Researcher: The target is a UPF0033 domain-containing protein from Bacillota. The site spans several strands, their neighbouring loops and two helix lysines, and the binder is an antibody Fv, numbered sequentially along each chain.

Target sequence: MAVVDLDTLGLTCPFPLIKVQKKMAELSAGDVLRVETDCISATENIPNWAQKMQYPCQVKKIGSGRWEITVTKK

Starting Fv: VH: QVQLQESGPGLVKPSETLSLTCTVSGFDISDFRLHWVRQAPGKGLEWLGVIYVGGKTHYNTPFTSRLTISVDTSKNQFSLKLSSVTAADTAVYYCARSVSSALGHWGQGTLVTVSS VL: EIVLTQSPDFQSVTPKEKVTITCRASQSVESALHWYQQKPDQSPKLLIKHADRLQSGIPSRFSGSGSGTDFTLTINSLEAEDAATYYCQQDEFNPDTFGQGTKLEIK

Modelled complex:
């Protein structure tokens, strides 16, 4: 099990989700992707995509206009 | 293993441009914000600026006219250029990468002395 | 620009004692306040992120608390190797800023 970090600050939506999808495809089952974003739409888009994939997902606010999203690959 | 390493000349003459490179390994440089921080001898930490994923930059106010931070993704490197230096720019210069916004990975630092 | 004021500037401490260091922000930075340790001739090391989240690999004797403008770093049972300078840093607002530092020495 590995924790992989991905920093998407400064990217406009939908690019944070696109990078998450690409990075998750490289991960193995049990790995966790930890994503940082300043795009509020990503706090819905990434969890919605993760739900469709049946990947556990959690969103935490880590500052004004900044969020950390964790996605676990199954 | 995430690693960052500063390199560049240790001595720069007044009025010239200080140029440093940070070489990274253990991560793809295009996936993270990257920072420069400096510390004058015996003094505290001073944040210089950041380059975001996508290439947008923010610089600390005193440096907006003199500082350029850029990235070369093909070499896994990013750089600092500080123009028109004076003795006040003598410092240890650090590059750093964020972990959940905090500066979790730092280079070992390189001393740059500005002297005639 | 956000000014971070640390207290004290310097403290001489005895091993095994509890040490507290404070950081006050000139306006609210919510929880975007981080703590670093720096030993002589070394790079800073992240201790605490987002006011109270212990960084991986940092001993549990370190803890952080606070939100808004008032933040505290606590070392619950000081070890000799904890002699260092400690900095707070905020990144809620550009530019990022650091406190002036707190130097801890061992008696």

What are the comparisons based on?

Modeller: All structures and binding outcomes here are computational predictions, not assay measurements. Each swap is compared with the parent sequence, meaning the best design so far.

Researcher: How does the first trial, heavy-chain V53I in CDR-H2, fare?

Modeller: It ranks worse. Valine rests against target Leu11, while the isoleucine variant has no reliably modelled pose. There may be little room for an extra carbon, though that is an inference.

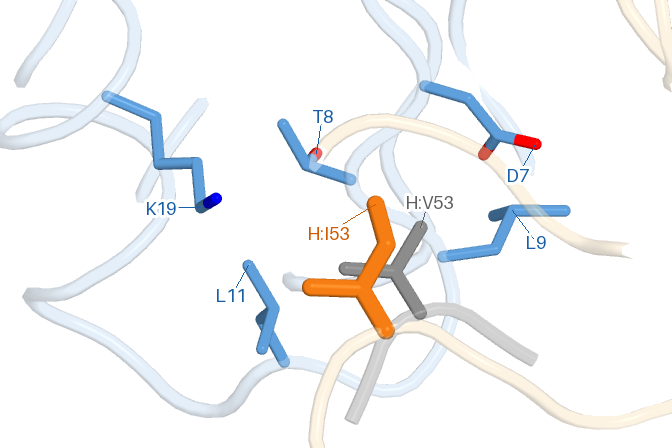
Heavy-chain V53I, with the old side chain gray, the new one orange, and target residues including Leu9 and Leu11 blue. In every panel, a dashed line is a polar contact in that particular model; only those that persist from model to model count as bonds in the text.

Researcher: And heavy-chain Y52V, next door?

Modeller: Predicted affinity falls. Tyrosine lies against target Leu9, and with valine the binding arrangement is uncertain. A broad ring plausibly covers that leucine better than a short, branched side chain can.

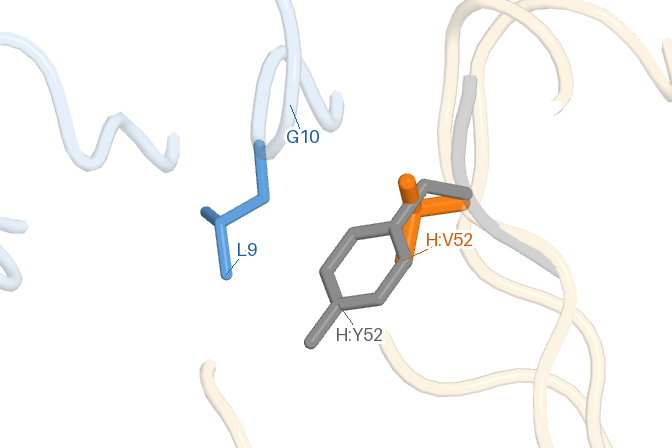
Heavy-chain Y52V overlaid on the parent pose, beside target Leu9 and Gly10.

Researcher: What does heavy-chain F32S do in CDR-H1?

Modeller: It is predicted to boost binding greatly, and joins the parent sequence. Phenylalanine presses against target Asp5, whereas serine only grazes target Asp7. Heavy-chain Val53 gains contact with Asp7, and light-chain Glu30 gains a hydrogen bond to target Ser64, although heavy-chain Arg33 and Ser98 lose hydrogen bonds to Asp7. Removing a bulky, nonpolar ring from beside an acidic strand may let the interface settle more comfortably.

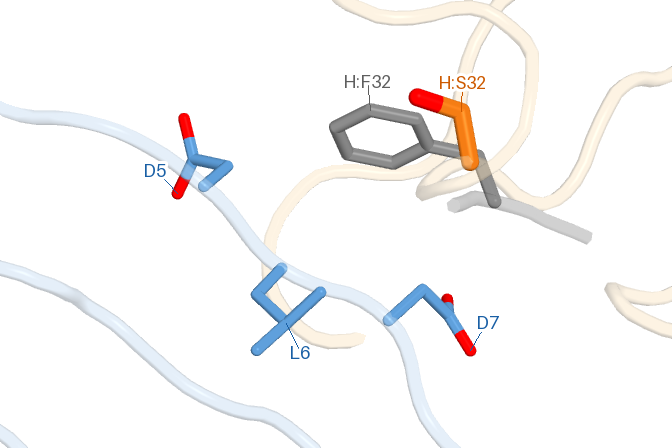
Heavy-chain F32S with target Asp5, Leu6 and Asp7.

Researcher: What about heavy-chain S100Y, in CDR-H3?

Modeller: That variant is far inferior by the score. Serine nestles against target Glu68 and hydrogen-bonds to it. Tyrosine yields no dependable pose; it also has a hydroxyl, but probably holds it too far out, on too large a ring.

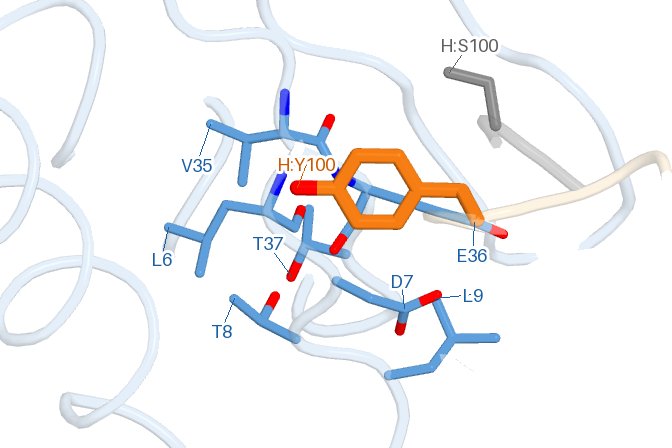
Heavy-chain S100Y overlaid on the parent pose, with target residues including Asp7 and Glu36.

Researcher: And heavy-chain S100T at the same position?

Modeller: It also ranks far worse. Threonine could in principle keep serine's hydrogen bond to target Glu68, yet the complex cannot be placed with confidence. Since it adds only a methyl group, this suggests a tight space that disfavors branching.

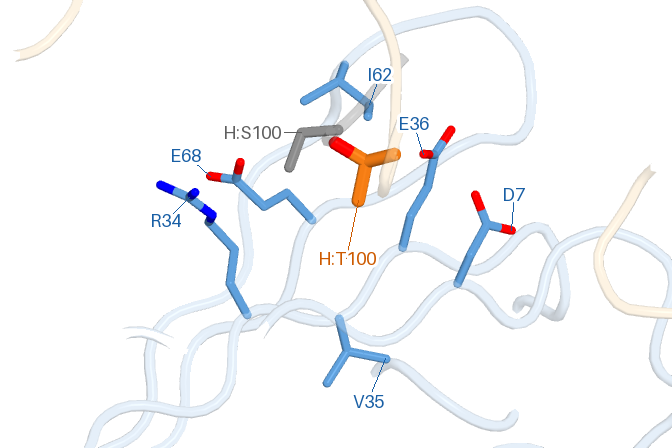
Heavy-chain S100T overlaid on the parent pose, near target Arg34, Glu36 and Glu68.

Researcher: How does heavy-chain R33N, in CDR-H1, compare?

Modeller: Predicted affinity falls sharply. Arginine forms salt bridges with target Asp7 and Glu36, despite lying near target Arg66. Asparagine gives no trustworthy pose, and presumably lacks the reach and charge to engage both acids.

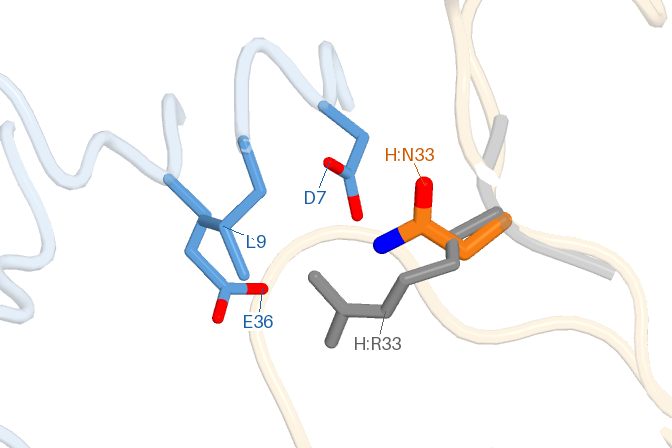
Heavy-chain R33N overlaid on the parent pose, with target Asp7, Leu9 and Glu36.

Researcher: What happens with heavy-chain G54N, in CDR-H2?

Modeller: It is predicted to bind better and is carried forward. Glycine makes no consistent contact, while asparagine touches target Gly10 and hydrogen-bonds to its backbone. Heavy-chain Val53 also picks up contact with target Thr8. An amide suits exposed loop backbone, which may explain the gain.

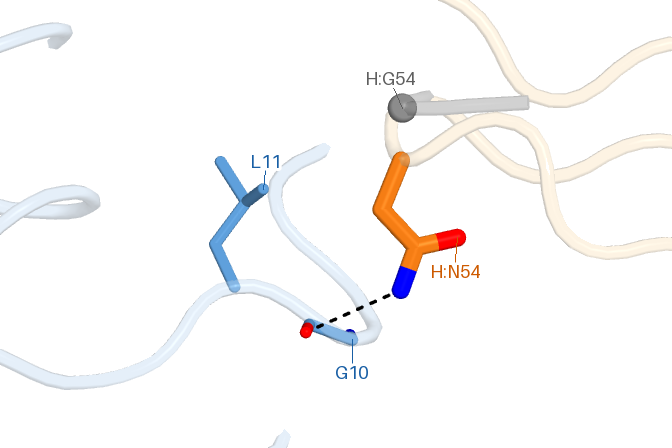
Heavy-chain G54N beside target Gly10 and Leu11.

Researcher: How does the trial of light-chain E92Y, in CDR-L3, turn out?

Modeller: The swap is predicted to diminish binding greatly. Glutamate makes a salt bridge with target Arg66 and a hydrogen bond to the backbone of target Ser64. Tyrosine lies against target Gly63 and Ser64 but makes neither bond. Elsewhere, heavy-chain Val99 loses contact with target Asp5, and target Glu68 loses its packing with heavy-chain Ser100 and its salt bridge with light-chain Lys49. The ring's contacts apparently cannot repay these losses.

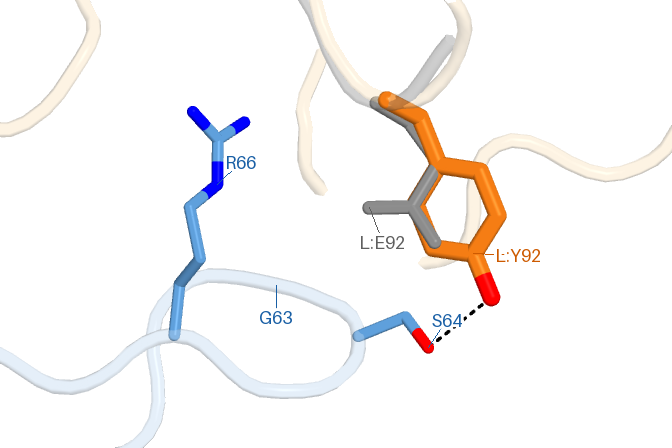
Light-chain E92Y with target Gly63, Ser64 and Arg66.

Researcher: And its neighbour, light-chain D91S?

Modeller: Predicted affinity is essentially unchanged, so the parent sequence keeps aspartate. Serine preserves the hydrogen bond from this position's backbone to target Arg66, but gives up the salt bridge. The same two contacts with target Glu68 disappear as in the previous trial. Heavy-chain Arg33, however, no longer sits close to Arg66, and reduced repulsion may offset the losses.

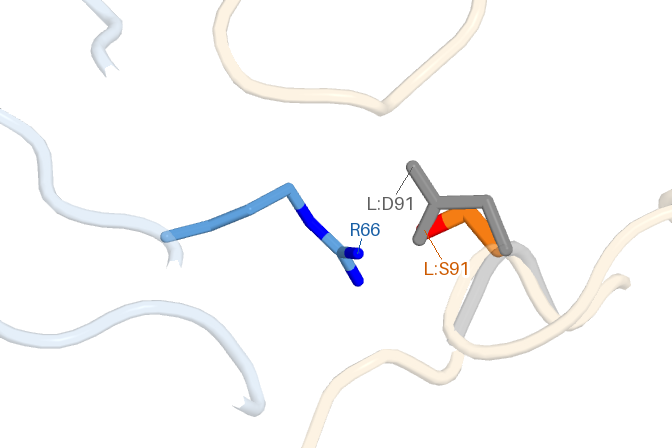
Light-chain D91S beside target Arg66.

Researcher: What does heavy-chain S100T do now that the parent sequence carries heavy-chain Asn54?

Modeller: Again it ranks far worse. Serine's close fit and hydrogen bond with target Glu68 give way to an uncertain pose, so the CDR-H2 swap does not appear to make threonine acceptable.

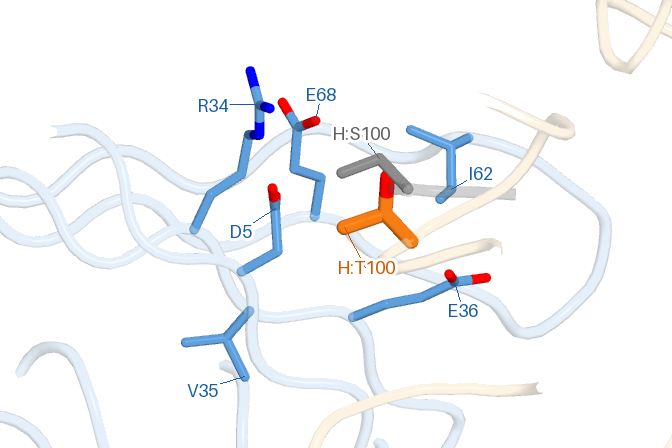
Heavy-chain S100T overlaid on the parent pose, with target residues including Asp5, Glu36 and Glu68.

Researcher: What about light-chain R53E, in CDR-L2?

Modeller: Predicted affinity rises, and this becomes the parent sequence. Arginine pairs with target Glu68 but sits near the positive target Lys60. Glutamate reverses that, pairing with Lys60 while sitting near Glu68. Each has an attraction and a repulsion, so the trade alone does not explain the gain. Perhaps Lys60 is the more useful partner because light-chain Lys49 already pairs with Glu68.

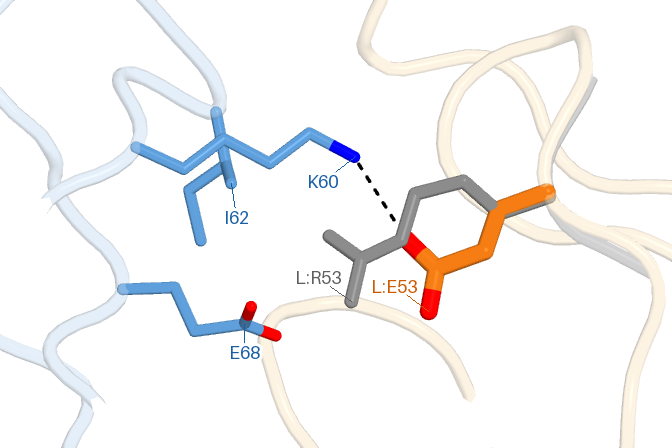
Light-chain R53E with target Lys60, Ile62 and Glu68.

Researcher: How does heavy-chain S100R fare?

Modeller: It is predicted to bind far worse. Arginine replaces serine's hydrogen bond to target Glu68 with a salt bridge, but presses against the like-charged target Arg34. Light-chain Lys49 loses its own bridge to Glu68, and heavy-chain Val99 loses contact with target Asp5. Lys49 does escape Arg34, and heavy-chain Asp28 gains a bridge to target Lys23, but these seem insufficient. Along with tyrosine and threonine, this points to a size limit.

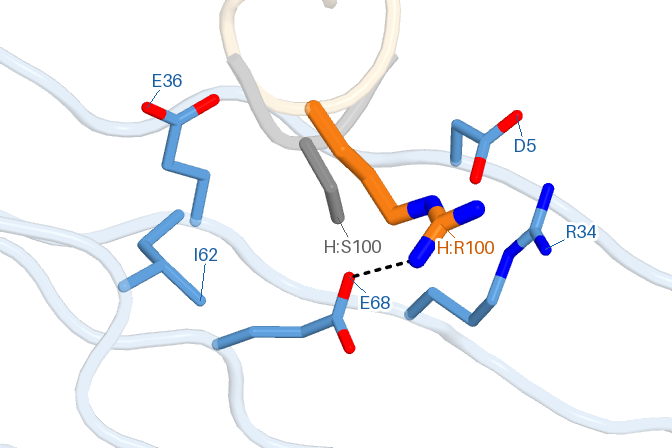
Heavy-chain S100R near target Arg34, Glu36 and Glu68.

Researcher: And heavy-chain R33M?

Modeller: By the score it is far inferior. Arginine contacts target Leu9 as well as bridging target Asp7 and Glu36, while methionine leaves the pose unresolved. Since both a long neutral side chain and the shorter asparagine fare poorly, the positive charge probably matters.

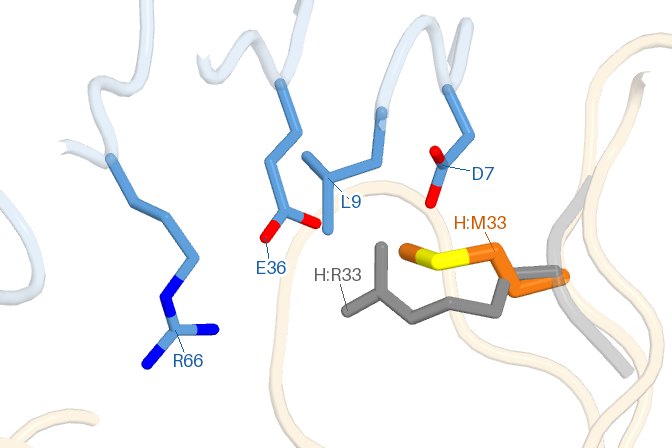
Heavy-chain R33M overlaid on the parent pose, with target Asp7, Leu9, Glu36 and Arg66.

Researcher: What comes of light-chain A32Y, in CDR-L1?

Modeller: It ranks worse. Alanine only brushes target Ile62 and Arg66. Tyrosine fits against both and target Gly63, hydrogen-bonding to Arg66 and the Gly63 backbone. Heavy-chain Ser100 loses its packing with target Glu68, but that also happens with light-chain D91S at no net cost. The contacts do not clearly explain this result.

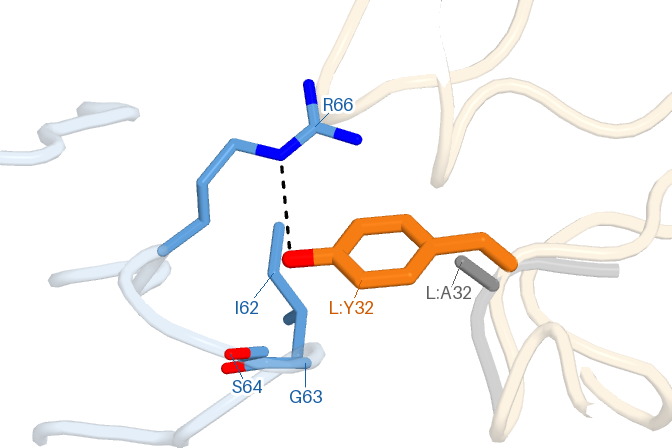
Light-chain A32Y with target Ile62, Gly63, Ser64 and Arg66.

Researcher: And heavy-chain V99I, in CDR-H3?

Modeller: It ranks about level, so valine stays. Both side chains rest against target Asp5, and the extra carbon seems to be tolerated without adding anything.

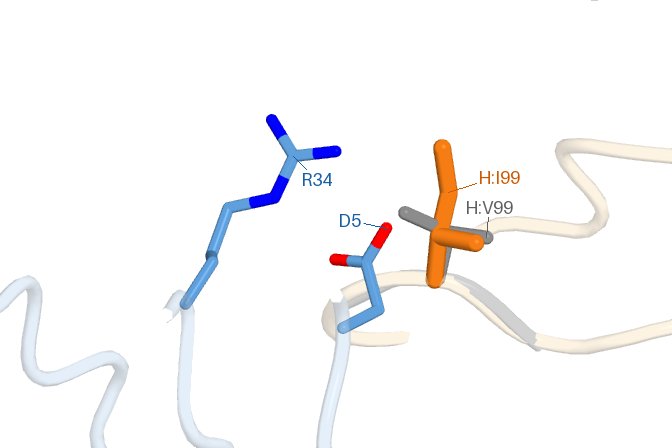
Heavy-chain V99I beside target Asp5 and Arg34.

Researcher: Which design ranks best overall?

Modeller: The one carrying heavy-chain F32S and G54N with light-chain R53E. It is predicted to bind far better than the start, with a confidently modelled interface.

Its sequence: VH: QVQLQESGPGLVKPSETLSLTCTVSGFDISDSRLHWVRQAPGKGLEWLGVIYVNGKTHYNTPFTSRLTISVDTSKNQFSLKLSSVTAADTAVYYCARSVSSALGHWGQGTLVTVSS VL: EIVLTQSPDFQSVTPKEKVTITCRASQSVESALHWYQQKPDQSPKLLIKHADELQSGIPSRFSGSGSGTDFTLTINSLEAEDAATYYCQQDEFNPDTFGQGTKLEIK

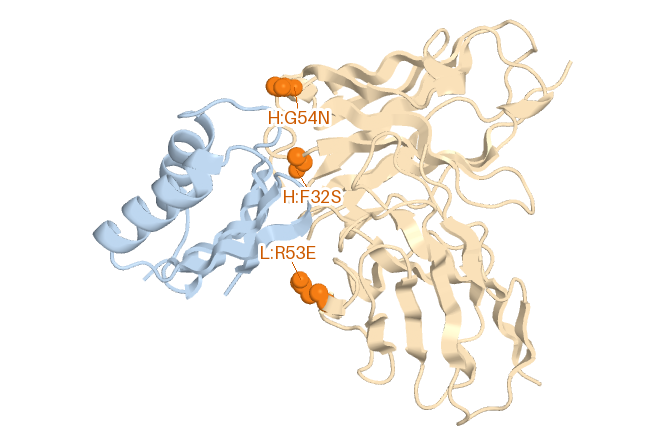
The whole final complex, with the target pale blue, the binder pale orange, and side chains that differ from the start as orange spheres.

Researcher: What does this target want from a binder?

Modeller: The predictions favor a positive heavy-chain Arg33 between target Asp7 and Glu36, a small, unbranched heavy-chain Ser100 at target Glu68, and an acidic light-chain Glu92 at target Ser64 and Arg66. Heavy-chain Asp31 also bridges target Lys19 and Lys23, though no swap tests it.

Along the target loop from Leu9 to Leu11, they favor an aromatic ring at heavy-chain 52, a compact valine at 53 and a hydrogen-bonding amide at 54. They also prefer a small serine at heavy-chain 32, and an acid at light-chain 53 facing target Lys60. Light-chain 91 tolerates serine, and heavy-chain 99 tolerates isoleucine.

They argue against neutral replacements for heavy-chain Arg33, enlarging heavy-chain Ser100, and placing aromatic rings at light-chain 92 or at position 32 of either chain, even where a ring adds contacts.